# Editing a minibinder against ATP synthase mitochondrial F1 complex assembly factor 1

The target is ATP synthase mitochondrial F1 complex assembly factor 1.

Target sequence: MCLWSLGRYLPMFVLPVQVGTLGSYNMILQYVDTKSVLFTSVHSFKSHGMEKSPPYFILTFYGELLKQKNIVLVRGDIVNPKDVSKVNANKLMEHTVKFYSDINLYKWVDRFNNRPREFEFEDFKRKCKHVLEE

Starting binder sequence: MEEEEEEEEEEEDLEMDDEDDEEVRKALKKIMSDPNEDTTFSFYFPKGSTPKEKKELRYIKKLFKELLQ

Here is the predicted structure of the unmutated complex.
Amino acid sequence: MCLWSLGRYLPMFVLPVQVGTLGSYNMILQYVDTKSVLFTSVHSFKSHGMEKSPPYFILTFYGELLKQKNIVLVRGDIVNPKDVSKVNANKLMEHTVKFYSDINLYKWVDRFNNRPREFEFEDFKRKCKHVLEE
Amino acid sequence: MEEEEEEEEEEEDLEMDDEDDEEVRKALKKIMSDPNEDTTFSFYFPKGSTPKEKKELRYIKKLFKELLQ
């Protein structure tokens, strides 16, 4: 199952964003169609709900070259550059692709969407540290 | 397995015909619609890659840089 097809069935996930050396905050992602992913902070989501949370970062996937070249083109649009740097945007892009396309990482996305009581964020970060901190 | 690639400006003798090149340019122009300083782009192989595919990606990245300018 390809990356954008999985987003229809598993539309939500959470990823940490590092803020300098002092800490991190969390982004909630949501697929809004088969090719587009909206990111907002967990703080904004808790304050306004998903429908009223402005996006901080938007990913768009383009599959026009997939069949002939085995290449997916990814565009990231930073809506809130004060809170999302280009480095963080690139990491969010890379991590979204990895978690939705790698069979060993996909299980965390499935757990988040289908068995949320079994999803513990600190356990997730610890066990996926090698992915999240690269 | 996908690897991070450095941007390189290399001249290579690539085997893209005119029809193939036009399809690539069309796709690149679509993704580049109205970019700004806060737009970023990435390319990846969803299912690993061959040396030929990696070589073609380097050419495609070169075309992409040309079209951005």
């Amino acid at each position: 199952m390809c990356l954008w097809s999985l987003g229809r069935y598993l539309p939500m996930f959470v990823l940490p964003v590092q803020v300098g050396t002092l800490g991190s905050y969390n982004m909630i992602l949501q697929y809004v169609d088969t090719k587009s992913v909206l990111f907002t902070s967990v703080h904004s989501f808790k304050s306004h709900g998903m429908e009223k949370s402005p996006p901080y970062f938007i990913l768009t996937f383009y599959g026009e070259l997939l069949k002939q070249k085995n290449i997916v083109l990814v565009r990231g649009d930073i809506v809130n550059p004060k809170d999302v740097s280009k480095v963080n945007a690139n990491k969010l892009m890379e991590h979204t692709v990895k978690f939705y396309s790698d069979i060993n990482l996909y299980k965390w996305v499935d757990r988040f969407n289908n068995r949320p009581r079994e999803f513990e964020f600190e356990d997730f970060k610890r066990k996926c540290k090698h992915v999240l901190e690269e | 397995m996908e690897e991070e690639e450095e941007e390189e400006e290399e001249e290579e003798d690539l085997e893209m015909d005119d029809e193939d090149d036009e399809e690539v340019r069309k796709a690149l122009k679509k993704i580049m619609s109205d970019p700004n300083e806060d737009t970023t782009f990435s390319f990846y192989f969803p299912k690993g890659s061959t040396p030929k595919e990696k070589k073609e990606l380097r050419y495609i990245k070169k075309l992409f840089k040309e079209l951005l300018q």

All structures and binding outcomes here are computed from models of the complex, not measured.

## Candidate 1

The parent, meaning the best design so far, is the starting binder. What happens when its Glu23 changes to Arg, Asp38 to Asn and Glu53 to Ile?

Prediction: The candidate comes out behind. Arg23, in the first helix, gains a hydrogen bond to target Gln68. Loop residue 38 keeps its backbone bond to target Ile78 but leaves Pro81. In the second helix, Ile53 still touches target Asn70 but cannot make glutamate's hydrogen bond. The losses may outweigh the gain, though no edit is isolated.

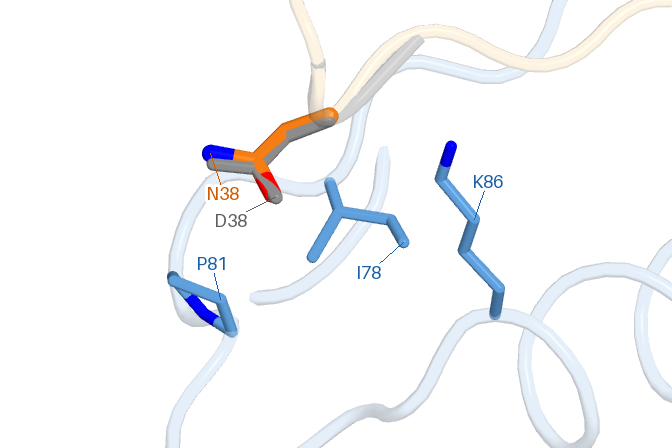
Binder Asp38 to Asn near target Ile78, Pro81 and Lys86, with the old side chain gray, the new one orange and target residues blue. Here and below, any dashes link polar atoms that lie close in one sampled model; the text follows the consensus of the predictions, so the two can differ.

## Candidate 2

How does the binder respond to Ile60 to Lys in its second helix?

Prediction: Predicted binding is greatly reduced. Ile60 only grazes target Lys69 and Ile71, and the candidate cannot be placed reliably, so its contacts are unknown. A positive charge near Lys69, or disturbed helix packing, could be responsible.

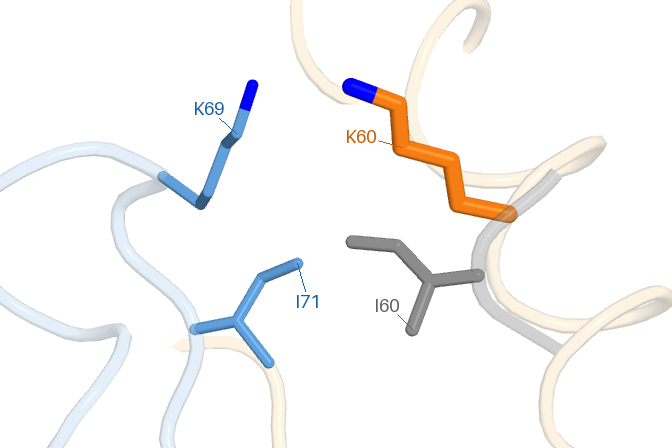
Binder Ile60 to Lys near target Lys69 and Ile71, with the candidate laid onto the parent's pose.

## Candidate 3

What follows from Thr39 to Ala, Gly48 to Asp and Glu53 to Ile?

Prediction: This candidate falls far behind. In the binder's strand, Thr39 lies against target Arg75 and hydrogen-bonds to Asp77, whereas alanine lacks the hydroxyl and barely reaches either. Loop residue Gly48 and helical Glu53 both hydrogen-bond to target Asn70, and neither replacement keeps a stable contact. Binder Asn36 picks up a bond to target Asp77, apparently too little to compensate.

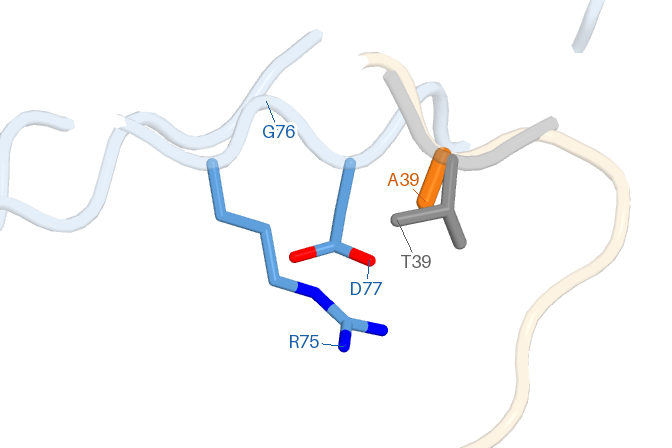
Binder Thr39 to Ala beside target Arg75, Gly76 and Asp77.

## Candidate 4

How do Thr39 to Asp, Pro46 to Glu and Glu53 to Lys fare together?

Prediction: Predicted binding drops sharply, and the model finds no dependable arrangement for the complex. Judging from the parent, Asp39 would face the like charge of target Asp77, and Lys53 would bring positive charge near target Lys69. Glu46 would put a charge where the loop proline nestles against target Leu66, Asn70 and Val72. Any of these could contribute.

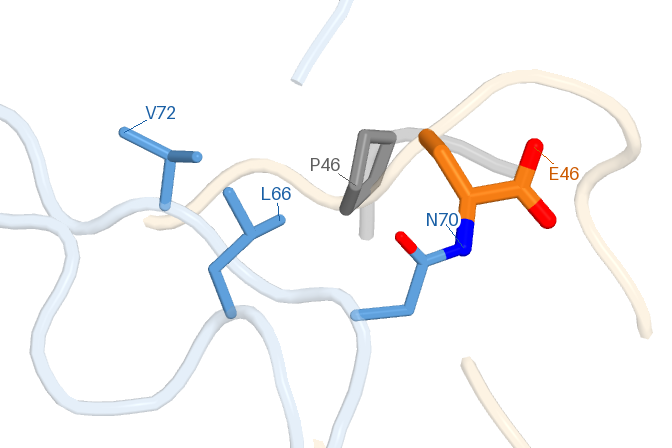
Binder Pro46 to Glu near target Leu66, Asn70 and Val72.

## Candidate 5

What is the effect of Ala27 to Tyr, Glu37 to Asp and Phe45 to Ile?

Prediction: The parent stays far ahead. In the first helix, Tyr27 extends alanine's contact with target Leu65 to Tyr62, Glu64 and Leu73, and hydrogen-bonds to Glu64. However, binder Lys30 loses its Tyr62 contact and Glu64 salt bridge, perhaps crowded out by the ring. In the loops, Asp37 keeps the backbone bond to target Lys86, while Ile45 gives up most of phenylalanine's packing against target Asn70 and Ile71.

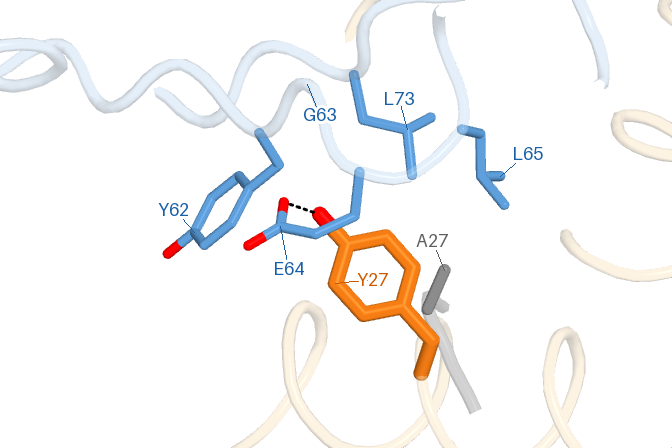
Binder Ala27 to Tyr among target Tyr62, Gly63, Glu64, Leu65 and Leu73.

## Candidate 6

Where do Asp34 to Asn, Glu37 to Gln and Glu53 to Val leave the design?

Prediction: It comes out far behind. Loop residues 34 and 37 lose their charges but keep their backbone bonds to target Arg75 and Lys86. Val53 touches target Asn70 and Ile71 without the hydrogen bond to Asn70, which binder Phe45 also stops touching. Both the missing bond and weaker attraction to the target's basic residues are plausible causes.

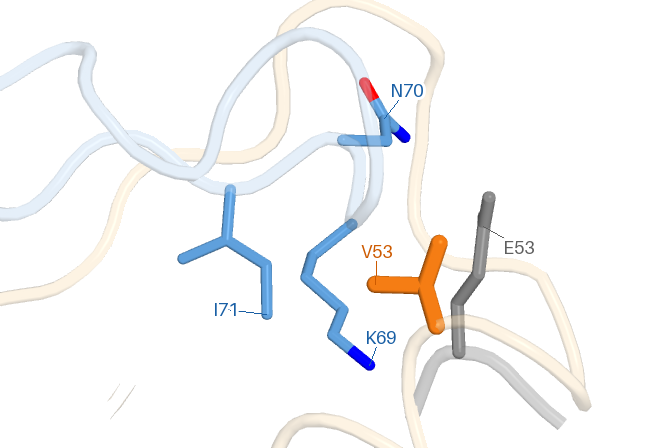
Binder Glu53 to Val beside target Lys69, Asn70 and Ile71.

## Candidate 7

What do Phe41 to Glu, Ser42 to Asn and Phe45 to Leu do?

Prediction: Predicted binding is much reduced. In the strand, Phe41 rests against target Arg75, but glutamate hardly reaches it despite the opposite charge. Asn42 preserves backbone pairing with target Val74, and Leu45 retains target Ile71 but not Asn70. Binder Thr39 also loses hold of target Arg75 and Asp77, suggesting that the disturbance spreads along the strand.

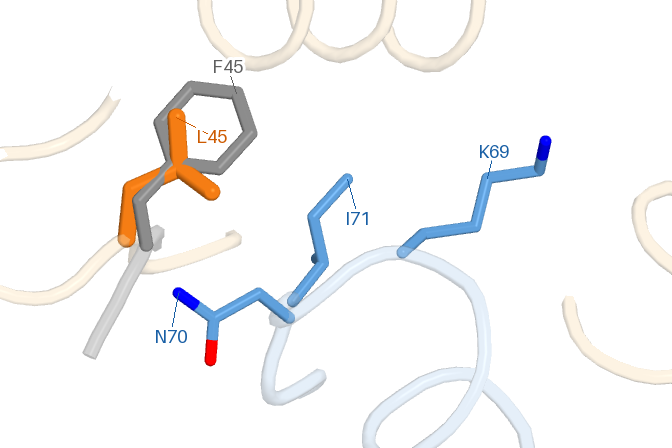
Binder Phe45 to Leu near target Lys69, Asn70 and Ile71.

## Candidate 8

What happens with Glu56 to Lys alone, in the second helix?

Prediction: The candidate lands behind the parent. Glu56 forms a salt bridge with target Lys69, and the edit leaves like charges side by side. Trading attraction for repulsion is the likely explanation.

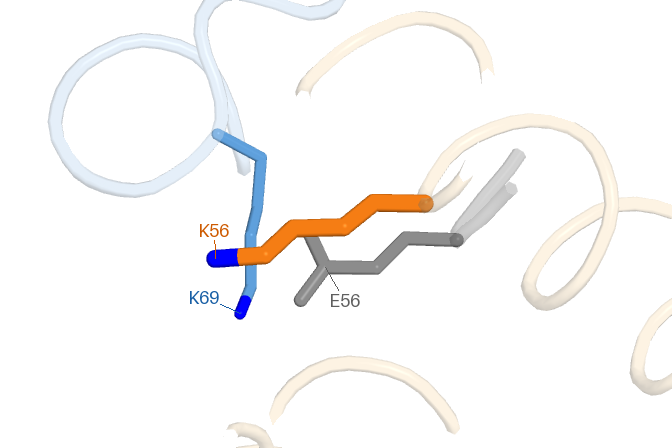
Binder Glu56 to Lys next to target Lys69.

## Candidate 9

How does the combination of Asp20 to Glu, Phe43 to Tyr and Gly48 to Asn compare?

Prediction: Predicted binding is essentially unchanged, and the parent stays. In the first helix, Glu20 preserves the salt bridge to target Lys69. In the strand, Tyr43 keeps target Leu73 while letting go of Ile71. Asn48 loses the backbone bond to target Asn70, but binder Lys47 gains one. Charge and aromatic character are conserved, which may explain the tolerance.

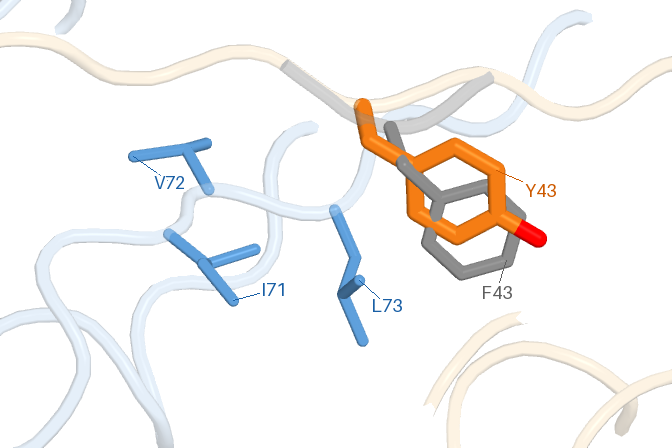
Binder Phe43 to Tyr beside target Ile71, Val72 and Leu73.

## Candidate 10

What results from Val24 to Phe, Asp38 to Met and Tyr44 to Met?

Prediction: The result is a large loss in predicted binding. Phe24, in the first helix, still meets target Leu65, and Met38 adds packing against target Ile78. Strand residue 44 keeps its backbone pairing and its contact with target Val97, but trades side-chain contact with Leu3 and Val72 for Val74, Met93 and Glu94. Binder Ala27, Lys30 and Pro46 each lose contact elsewhere, so the new hydrophobic side chains may fit at their neighbors' expense.

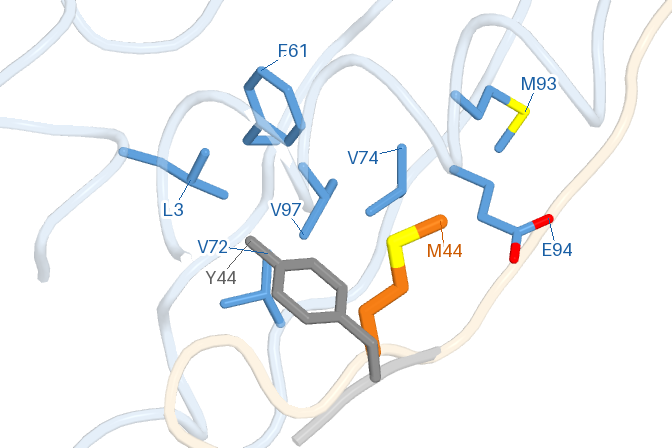
Binder Tyr44 to Met among target Leu3, Phe61, Val72, Val74, Met93, Glu94 and Val97.

## Candidate 11

How does the binder fare with Glu37 to Asp, Phe43 to Val and Glu53 to Leu?

Prediction: It trails the parent by a wide margin. Asp37 again keeps its backbone bond to target Lys86. The smaller Val43 touches target Ile71 but no longer Leu73. Leu53 only brushes target Lys69 and Asn70, with no hydrogen bond, and binder Leu57 leaves target Ile71. Thinner packing and the lost bond may both matter.

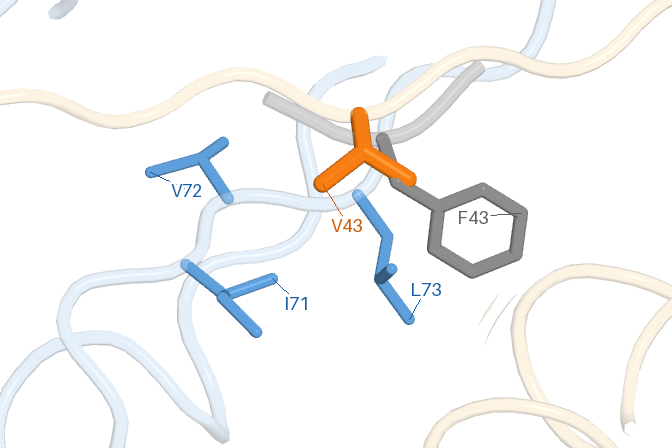
Binder Phe43 to Val beside target Ile71, Val72 and Leu73.

## Candidate 12

What follows from Glu23 to Arg, Thr40 to Ile and Ser42 to Ala?

Prediction: The candidate comes out ahead and becomes the parent, carrying all three edits forward. In the strand, Thr40 hydrogen-bonds to target Asn90. Isoleucine gives up that bond but fits against target Phe57, Ala89, Asn90 and Met93, while keeping the backbone pairing with Gly76. Ala42 stays paired with target Val74, and Arg23 settles against target Gln68, which glutamate scarcely reaches. Filling a largely hydrophobic pocket at position 40 is an attractive explanation, but the edits are not tested separately.

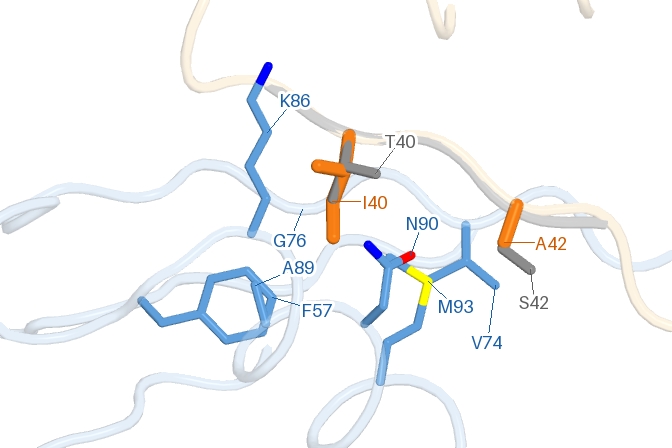
Binder Thr40 to Ile and Ser42 to Ala near target Phe57, Val74, Gly76, Lys86, Ala89, Asn90 and Met93.

## Candidate 13

What does Asp17 to Ser do in the first helix?

Prediction: Predicted binding stays about level, and the edit is not kept. Neither side chain makes lasting contact with the target, so this charge seems dispensable.

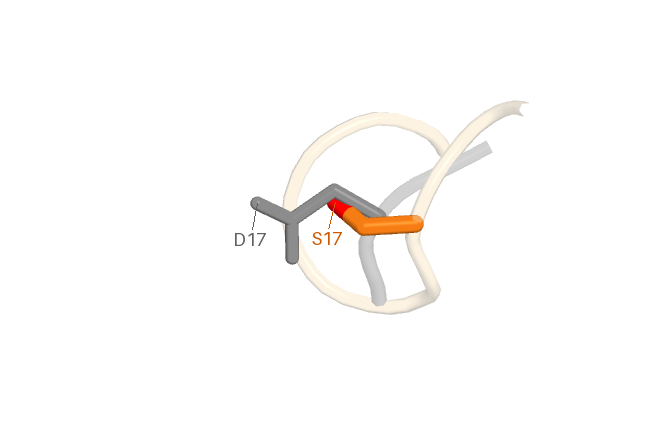
Binder Asp17 to Ser, with no target residue close enough to draw.

## Candidate 14

What about Met16 to Glu in the same helix?

Prediction: The candidate roughly ties with the parent, which is retained. Met16 only skims target Lys69, and glutamate forms no persistent contact. An opposite charge apparently adds little unless it is positioned to pair.

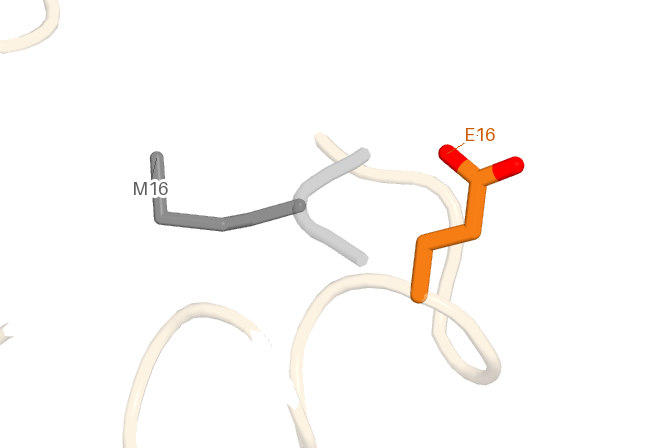
Binder Met16 to Glu, with the parent laid onto the new pose and no target residue close enough to draw.

## Candidate 15

How do Phe45 to Pro, Lys47 to Pro and Glu53 to Gln affect the complex?

Prediction: Predicted binding falls steeply. Pro45 retains only glancing contact with target Asn70 and Ile71, while Pro47 and Gln53 lose touch with Asn70. Binder Pro46 leaves target Leu66 and Val72, and Gly48 loses its bond to Asn70. Proline restricts the backbone, so the loop may be forced out of shape, and losing Glu53 may add to the cost.

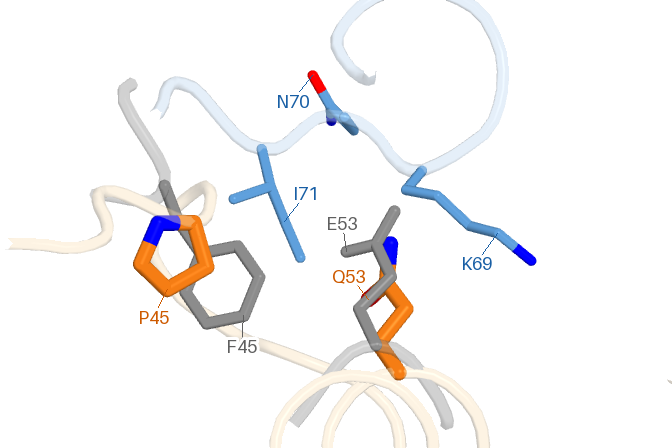
Binder Phe45 to Pro and Glu53 to Gln near target Lys69, Asn70 and Ile71.

## Candidate 16

What is the effect of Ile31 to Leu in the first helix?

Prediction: Predicted binding is improved, and this candidate becomes the parent. Leucine keeps the contacts with target Tyr62, Leu73 and Arg75, including the backbone bond to Arg75. It loses target Val74, and binder Phe43 leaves target Ile71. The contacts do not explain the gain, though leucine's greater preference for helices may help.

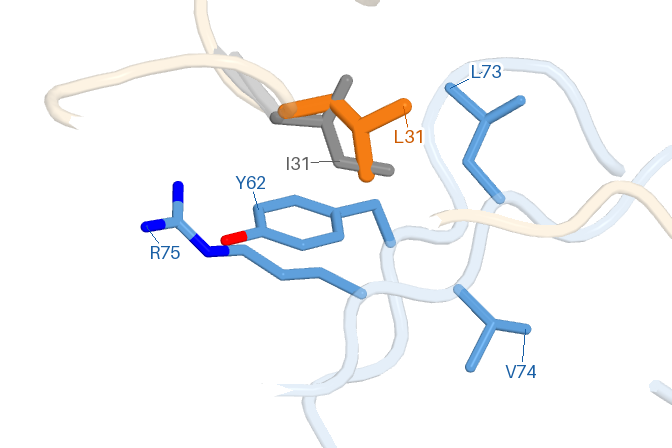
Binder Ile31 to Leu among target Tyr62, Leu73, Val74 and Arg75.

## Candidate 17

What happens with Glu53 to Val on its own?

Prediction: The candidate ends up far behind. Valine still touches target Asn70 but loses the hydrogen bond, and binder Lys47's new contacts with Asn70 do not make up the difference. This edit isolates position 53 and suggests that it contributes to the earlier losses involving Ile, Lys, Val, Leu and Gln. Since even glutamine appears in a losing candidate, charge may matter alongside hydrogen bonding.

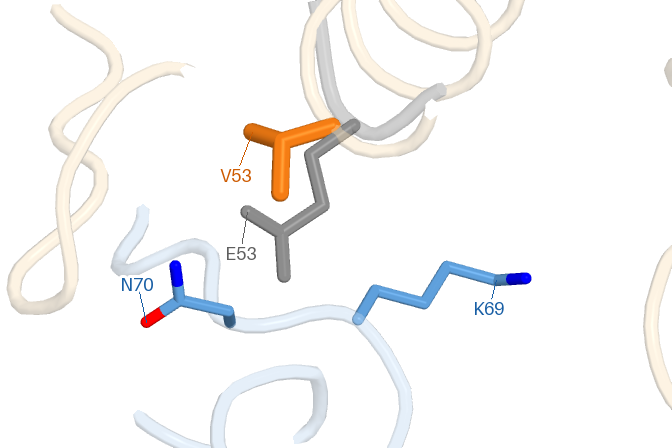
Binder Glu53 to Val beside target Lys69 and Asn70.

## The resulting design

Candidate 16 is the best overall. It carries Glu23 to Arg, Ile31 to Leu, Thr40 to Ile and Ser42 to Ala, and comes out far ahead of the start in the prediction, with a confidently modeled interface.

Final binder sequence: MEEEEEEEEEEEDLEMDDEDDERVRKALKKLMSDPNEDTIFAFYFPKGSTPKEKKELRYIKKLFKELLQ

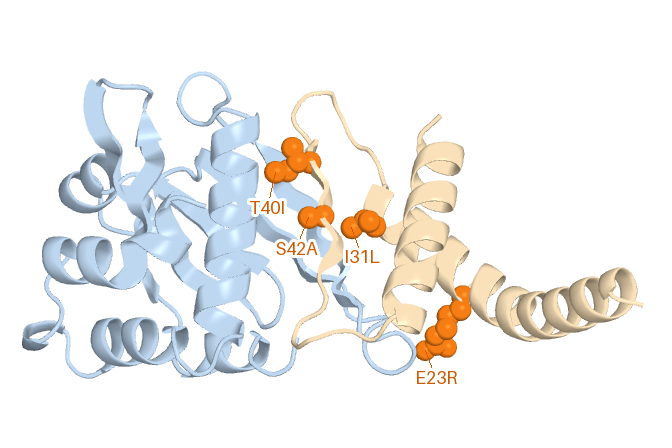
The whole final complex, with the target pale blue, the binder pale orange and side chains that differ from the start as orange spheres.

## What this target wants from a binder

The predictions favor a binder that pairs its backbone with the target's strand, using binder residues 38, 40, 42 and 44 against target Ile78, Gly76, Val74 and Val72. Along this stretch they favor Thr39 for its bond to target Asp77, a hydrophobic side chain such as Ile40 toward target Phe57 and Met93, and a small residue at 42. They also favor aromatic rings at binder positions 41, 43, 44 and 45, followed by Pro46. These preferences come from combined edits, so each remains tentative.

Single edits give firmer support to binder Leu31 against target Tyr62 and Leu73, Glu53 at target Asn70, and Glu56 at target Lys69. Either acid appears to suit binder position 20, which also pairs with Lys69, while positions 16 and 17 tolerate the edits tried.

The predictions argue against replacing binder Glu53 and against lysine at 56 or 60. Less certainly, they disfavor extra prolines in the loop around binder Pro46, and bulky first-helix side chains that gain contacts while displacing those of their neighbors.